Engineer: The target is the CysJI operon transcriptional activator from Bacillaceae.

Target sequence: MDMEALKTYITAIDEKSFTKASEVLNLSQPTVSAHIKNLERFFQTTLIDRSPKHFQVTPTGEFVYRRARQVLGLLEKAHQEVKQYHEEVGGSIYIGASYTVGEYIIPSLLKKFDEKYPAIDLQVRIANSERINREVQQHELDLGLVEGKVTEQGLRSFPFMEDEMVIIVPREHPLRHGDGITFDRLQDHTWITREGGSGTRAMLDSMLVSSNIRPRKMITIGSNHGVVQGVKEGLGISFISKTVVEHTDAEDLIMQLPYIRATARYFSIVTPINEEEITENVRVFIEHVRGLYKLSQNH

Starting minibinder: SAEEYEDEFQRRFEAGDDDGVERLIESIDDPQDLFQLHRYMFFGAWNSPDEDVARRIQGFLRSLVAKLRQ

Co-folded model of the target and the binder:
């Protein structure tokens, strides 16, 4: 078993094709097949079912795939550490951000960082929180800036900023009138929400369950702006970050609730739990985020 | 008041007094105080890093909603 076989294995699964993997890796198809067979011999199990009609990863193949990605990710981090040792604070930082953080928080944060560290190459990926957390776990990203809980093994998180959650409704909606909000008044509405894997969606789902609120209908729109526009058009109501509402000129859609004690969710920095997997340029970035937002002392 | 109920919930919950929390919920007559306590507990569960803590609070949220529907 060797590292080239692991790389071949990962590539074959990602491309769902031995032919495409051979092209990407610049290897012959017999070499690709031999690498897979070597791994199957080492693990004494079939890892890929390669019948003529489909390409399918076996259950044991999924275990090996996840671990192979982590091993190769750690080797890539070691390579980056050697490069950074010979350079001052430089190199590349691969930052994952949820849509809320990535669209509305990241630009200002990165501008201040880039002014201080212009030699650092900044690469940002925006996706939902579940995908960002997974990519940090797999060492495809150096860190994540997301909302919600981190359940993935080998990760830790630090809150860095509060994010107020609000209910938004169309301007001419019955919920804007009457005395107080009750669970009964929130029954039987159309809700517009994000896709599965979004931290905002997870929070709405949890709120609906804990409150025993049964929507009339759920409409999924895969962007924050699309959700807000749907509410503006009268398509339904939503539970969404106030940050999004403020940046989309939709403050007038907020349904005001009398609230004696403010509550919020948090945006968090997500990193590998093992600090040795965190390079110096990433440490500097984490310190910049924590220094810029003074919430971190209470995590 | 709602604030007093929130503080009392926190005290009983941290002490592991689950029966005391249920009795607190049963003692609240004002639906608006119950609604506000529910929101307090919901965000507490959501922000908890401990899945067992979150699960315990979810149980109390269900009890509170059941009382409101009486």
């Amino acid at each position: 078993m060797d590292m080239e076989a692991l790389k071949t294995y990962i590539t074959a699964i990602d491309e769902k094709s031995f032919t495409k993997a051979s092209e990407v890796l610049n290897l012959s198809q017999p070499t690709v097949s031999a690498h897979i067979k070597n791994l199957e011999r080492f693990f004494q199990t079939t890892l890929i079912d390669r019948s003529p009609k489909h390409f399918q990863v076996t259950p044991t193949g999924e275990f090996v795939y996840r671990r192979a990605r982590q091993v190769l990710g750690l080797l890539e981090k070691a390579h980056q550490e050697v490069k950074q040792y010979h350079e001052e604070v430089g190199g590349s930082i691969y930052i994952g951000a949820s849509y809320t953080v990535g669209e509305y928080i990241i630009p200002s944060l990165l501008k201040k960082f880039d002014e201080k560290y212009p030699a650092i190459d900044l690469q940002v990926r925006i996706a939902n929180s579940e995908r960002i957390n997974r990519e940090v776990q797999q060492h495809e990203l150096d860190l994540g800036l997301v909302e919600g809980k981190v359940t993935e093994q080998g990760l830790r998180s630090f809150p860095f900023m509060e994010d107020e959650m609000v209910i938004i409704v169309p301007r001419e909606h019955p919920l804007r009138h009457g005395d107080g909000i009750t669970f009964d008044r929130l029954q039987d509405h159309t809700w517009i929400t994000r896709e599965g894997g979004s931290g905002t969606r997870a929070m709405l789902d949890s709120m609906l369950v804990s409150s025993n609120i049964r929507p009339r209908k759920m409409i999924t729109i895969g962007s924050n702006h699309g959700v807000v526009q749907g509410v503006k058009e009268g398509l339904g109501i939503s539970f969404i970050s106030k940050t999004v509402v403020e940046h989309t000129d939709a403050e007038d859609l907020i349904m005001q609730l009398p609230y004696i004690r403010a509550t919020a969710r948090y945006f968090s920095i997500v990193t590998p739990i093992n600090e040795e997997e965190i390079t110096e340029n990433v440490r500097v970035f984490i310190e910049h985020v924590r220094g810029l937002y003074k919430l971190s002392q209470n995590h | 008041s709602a604030e007093e109920y929130e503080d009392e919930f926190q005290r009983r919950f941290e002490a592991g007094d689950d029966d005391g929390v249920e009795r607190l919920i049963e003692s609240i007559d004002d639906p608006q105080d119950l609604f506000q306590l529910h929101r307090y507990m919901f965000f507490g569960a959501w922000n908890s890093p401990d899945e067992d803590v979150a699960r315990r609070i979810q149980g109390f949220l269900r009890s509170l909603v059941a009382k409101l529907r009486q």

Analyst: All structures and binding changes here are computed predictions, unconfirmed by measurement.

Engineer: Up, down, or flat: binding after E6A in the binder?

Analyst: Up, by prediction. E6, in helix 1, forms a salt bridge with target R261, while alanine makes no lasting contact. Losing a bridge doesn't explain the gain. This design becomes the template, the best so far, on which further replacements are made.

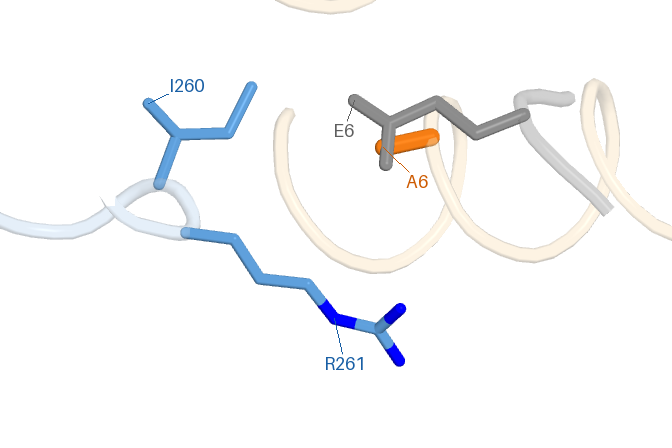
E6A with target I260 and R261, showing the old side chain in gray, the new in orange and target residues in blue. Only one of the repeated predictions is pictured each time, with dashes for its possible hydrogen bonds; the text counts only contacts that most of the models share.

Engineer: Rate S48W as positive, negative, or null for affinity.

Analyst: Strongly negative, as modelled. This loop serine grazes target K149, and tryptophan finds no steady partner. Binder A2, E3 and Y40 gain contacts around target I260 and R261, but binder L64 and R69 lose target F183 and N212, respectively. The bulk may shift the binder's seating. The template stays.

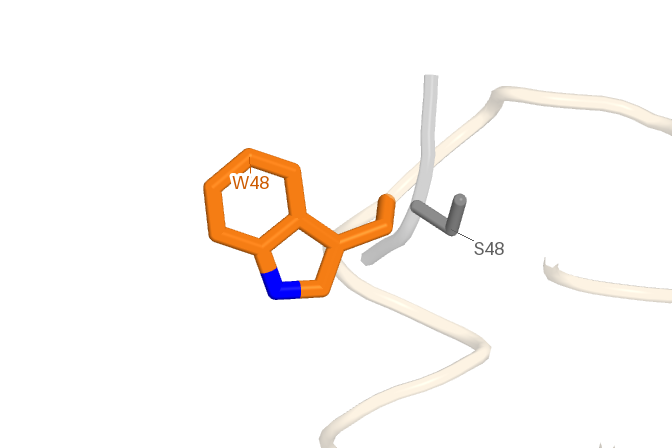
S48W, with no target residue near enough to draw.

Engineer: Is R39K harmful or helpful?

Analyst: Neither, the prediction suggests. In helix 3, arginine rests against target T263, whereas lysine keeps the charge but has no persistent contact. That contact seems dispensable. The template keeps R39.

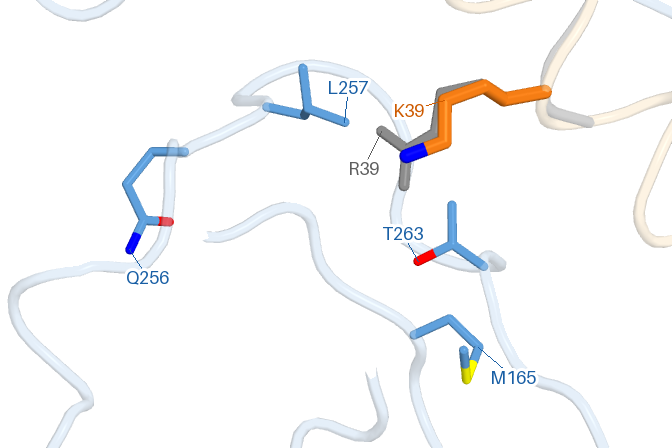
R39K with target M165, Q256, L257 and T263.

Engineer: Is binding impaired by N47D?

Analyst: Yes, predicted binding is severely impaired. N47, in helix 3, hydrogen-bonds to the backbone of target A264 and leans on Y266. With aspartate, the binder cannot be placed reliably. Asparagine's amide can donate a hydrogen bond and a carboxylate cannot, which may be the cause, along with the added charge. N47 stays.

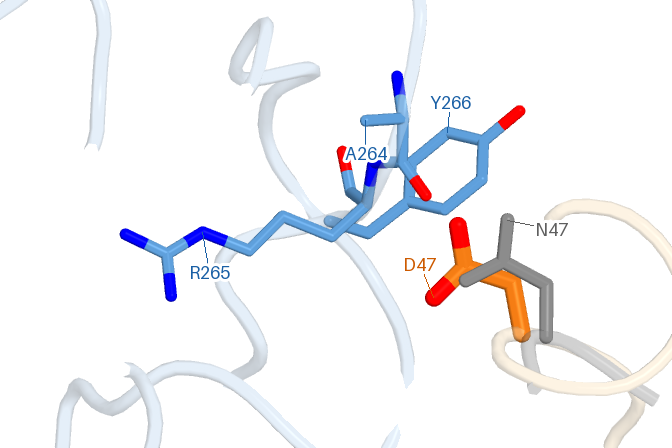
N47D with target A264, R265 and Y266.

Engineer: Before I put L61Q on the order sheet, does it hurt binding?

Analyst: No, it's predicted to help. Both side chains only brush target S210 from helix 4, so the local contact doesn't explain why. Elsewhere, binder Y40 gains contact with target R261, and binder F42 with target F239, so helix 3 may settle better. L61Q joins E6A in the template.

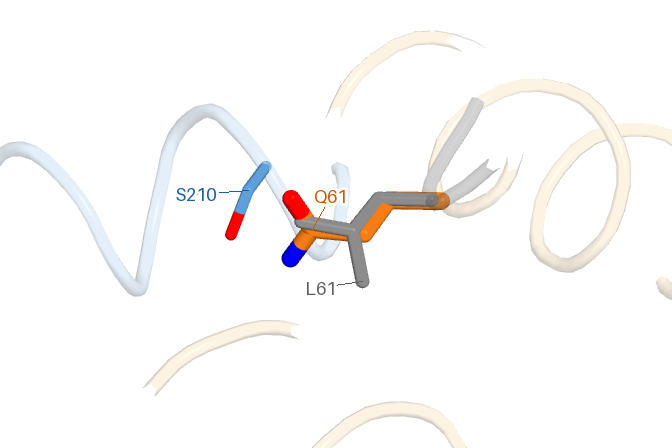
L61Q with target S210.

Engineer: How does R39V fare compared with the template?

Analyst: About equally, as computed. Arginine here lies against target L257 and T263, while the shorter valine hardly reaches T263. Other contacts are traded: binder D7 loses its salt bridge to target R261, for example, and binder H38 gains a hydrogen bond to target S211. Neither length nor charge seems essential at position 39. The template is unchanged.

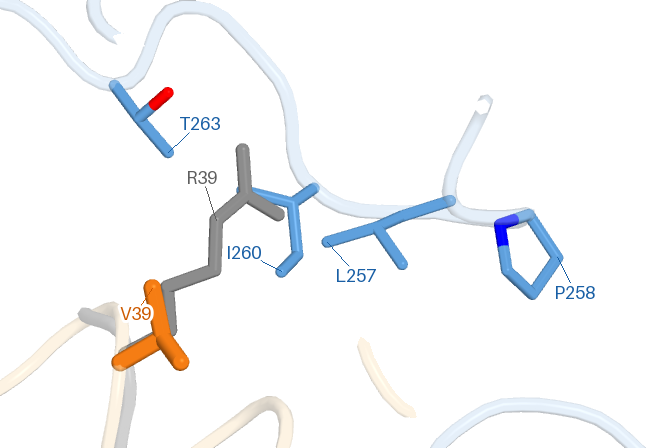
R39V with target L257, P258, I260 and T263.

Engineer: Is binding up, down, or flat after L64I?

Analyst: Flat, in the prediction. Leucine in helix 4 sits against target F183, and isoleucine only skims it. The closer fit apparently adds little. The template retains L64.

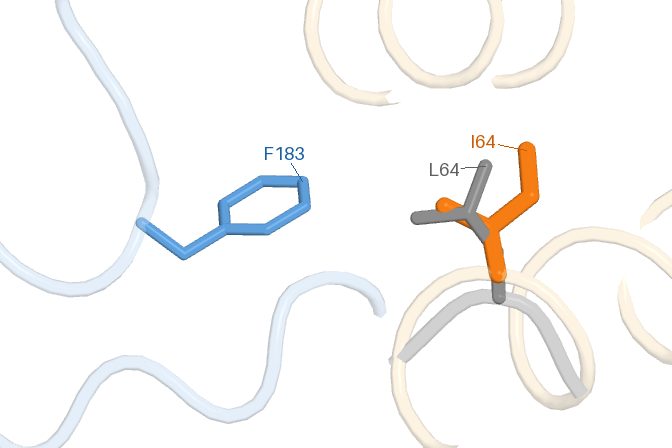
L64I with target F183.

Engineer: Would you rate F35H positive, negative, or null?

Analyst: Very negative for predicted affinity. F35, in helix 3, nestles among target I181, T182, F183, L186 and L257. Histidine keeps only T182 and F183, adding a hydrogen bond to the latter's backbone, and binder L64 also loses target F183. A smaller, polar ring probably fills this largely hydrophobic pocket poorly, despite the new bond. F35 stays.

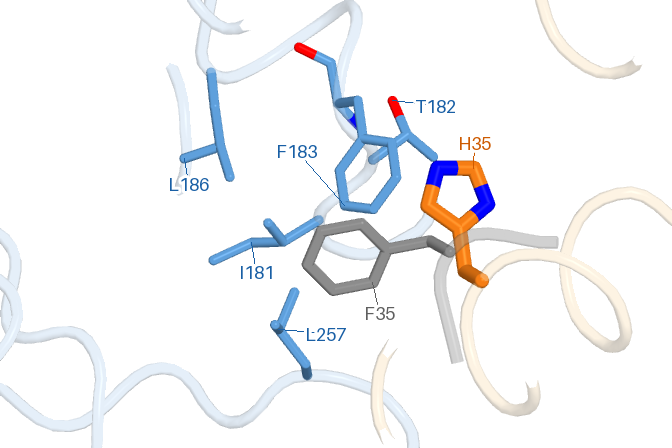
F35H with target I181, T182, F183, L186 and L257.

Engineer: With L61Q now in the template, is S48W harmful or helpful?

Analyst: Very harmful again, by prediction. The loop serine has no stable target contact here, yet tryptophan leaves the binder without a dependable bound position. Lost serine contacts can't explain that; the large ring may crowd the site or distort the loop. S48 stays.

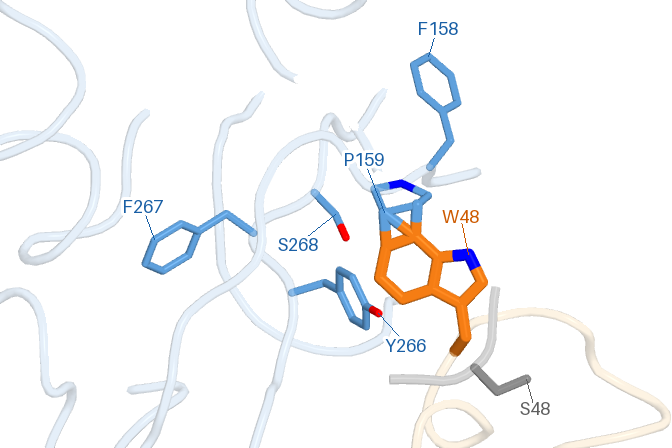
S48W, with the old binder laid onto the new pose, beside target F158, P159, Y266, F267 and S268.

Engineer: Does L68A impair binding?

Analyst: Not at all; modelled binding is enhanced. Alanine in helix 4 still meets target F183, as leucine does. Binder V65 now reaches that ring too, binder R39 meets target I260, and binder Q36 hydrogen-bonds to the backbone of target P258. A smaller side chain may let the helices sit closer to the target. L68A enters the template.

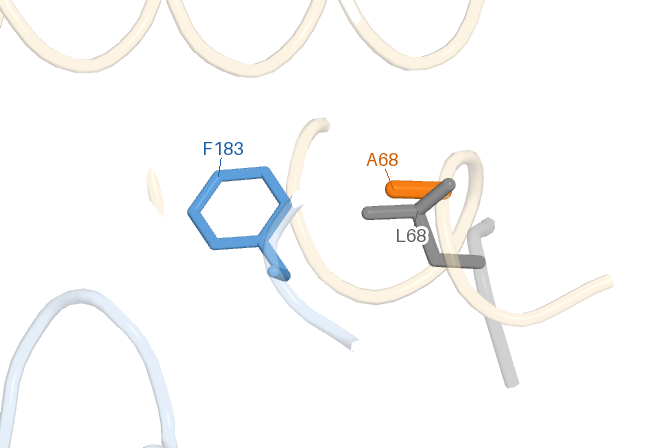
L68A with target F183.

Engineer: Before I order Q36A, does it hurt binding?

Analyst: No, it's expected to be essentially neutral. This helix 3 position gives up its hydrogen bond to target P258 and touches I260 instead. Binder R39 and Q32 gain hydrogen bonds to the backbones of target P258 and I181, respectively, which may compensate. The template keeps Q36.

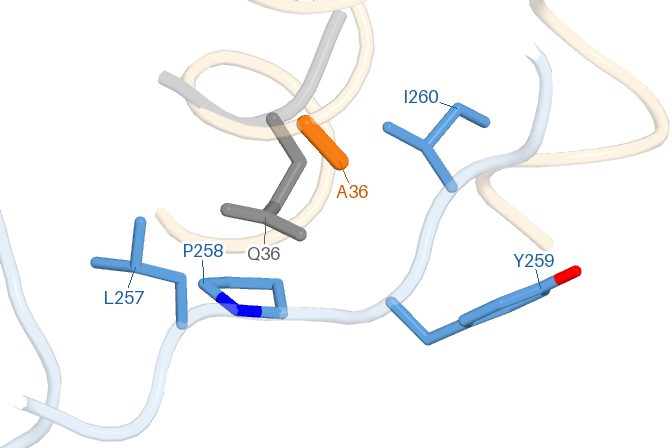
Q36A with target L257, P258, Y259 and I260.

Engineer: How does L34Q fare against the template?

Analyst: About the same, as predicted. Either residue, in helix 3, makes only glancing contact with target F183. Binder R39 and L64 lose target I260 and F183 without evident cost. Position 34 seems peripheral enough to accept a polar group, but the replacement isn't carried forward.

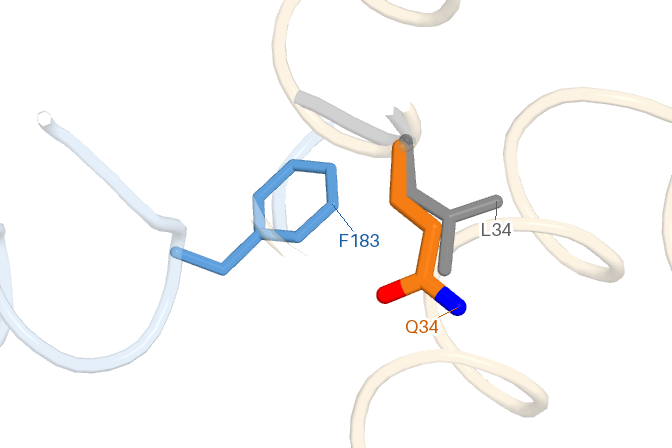
L34Q with target F183.

Engineer: Up, down, or flat after E3R?

Analyst: Computed binding is flat. E3, in helix 1, lies along target Y259, I260 and R261, forming both a salt bridge and a backbone hydrogen bond with R261. Arginine merely brushes Y259. The contacts don't explain why this charge reversal is tolerated. E3 stays.

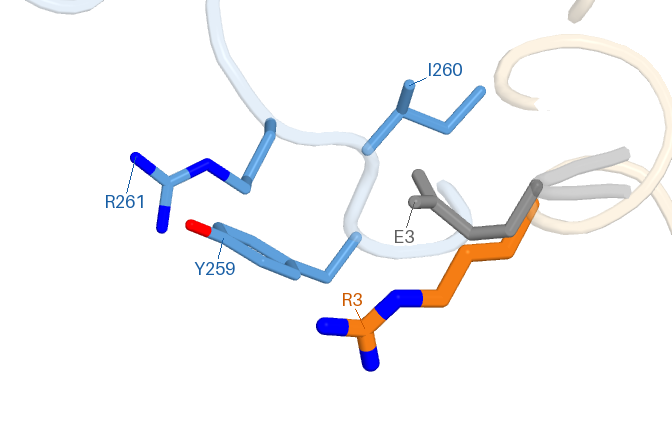
E3R with target Y259, I260 and R261.

Engineer: Rate F42I for affinity: positive, negative, or null?

Analyst: Negative, according to the prediction. From helix 3, F42 spans target M203, S206, M207 and F239, while isoleucine reaches only M207. Binder H38 also trades its hydrogen bond to the backbone of target S210 for one to S211. The branched side chain probably cannot cover this methionine-rich surface as the flat ring does. F42 stays.

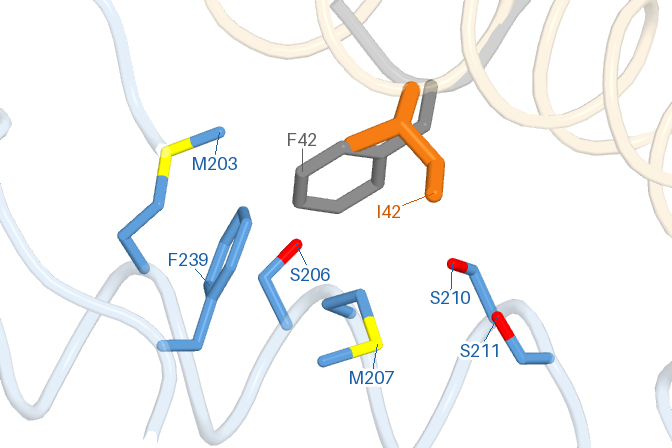
F42I with target M203, S206, M207, S210, S211 and F239.

Engineer: Is V65L helpful or harmful?

Analyst: Neither, as modelled. Both residues contact target F183 and S211 from helix 4, so the extra carbon finds no new partner. Contacts around target L257, P258 and I260 rearrange with no apparent net benefit. The template keeps V65.

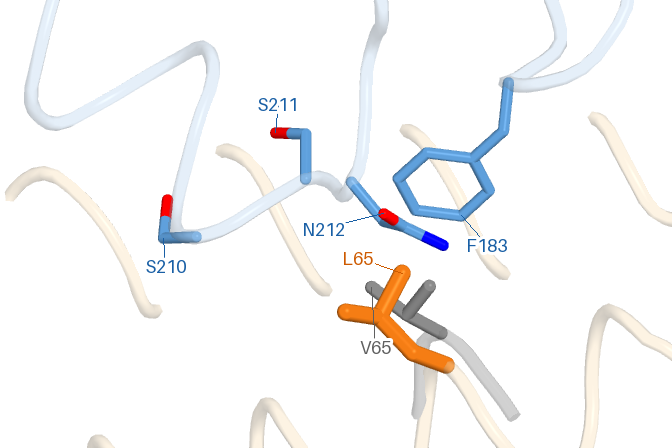
V65L with target F183, S210, S211 and N212.

Engineer: Which design ranks best overall?

Analyst: The one carrying E6A, L61Q and L68A. It is predicted to bind far better than the start, with a confidently modelled interface.

Its sequence: SAEEYADEFQRRFEAGDDDGVERLIESIDDPQDLFQLHRYMFFGAWNSPDEDVARRIQGFQRSLVAKARQ

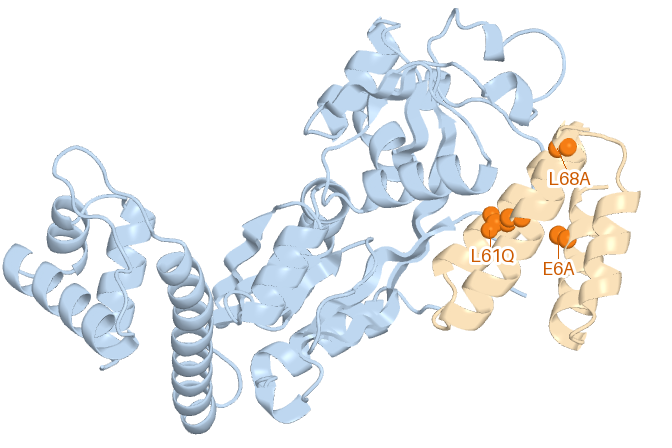
The whole final complex, with the target pale blue, the binder pale orange and side chains that differ from the start as orange spheres.

Engineer: What does this target want from a binder?

Analyst: The predictions favor an interface carried by binder helix 3. They prefer phenylalanine at 35 for the target pocket around I181, F183 and L186, phenylalanine at 42 against target M203, M207 and F239, and asparagine at 47 to bond with the backbone of target A264. Binder H38, Y40, F43 and W46 also make broad contacts, though no replacement tests them.

Around that core, they favor alanine at binder position 68, facing target F183, along with alanine at 6 and glutamine at 61, where the reasons are less clear. Binder positions 3, 34, 36, 39, 64 and 65 tolerate the replacements tried without benefiting, so a modelled salt bridge or hydrogen bond isn't necessarily important. The predictions argue against a polar ring at 35, a smaller branched side chain at 42, a carboxylate at 47 and tryptophan's bulk in the loop at 48.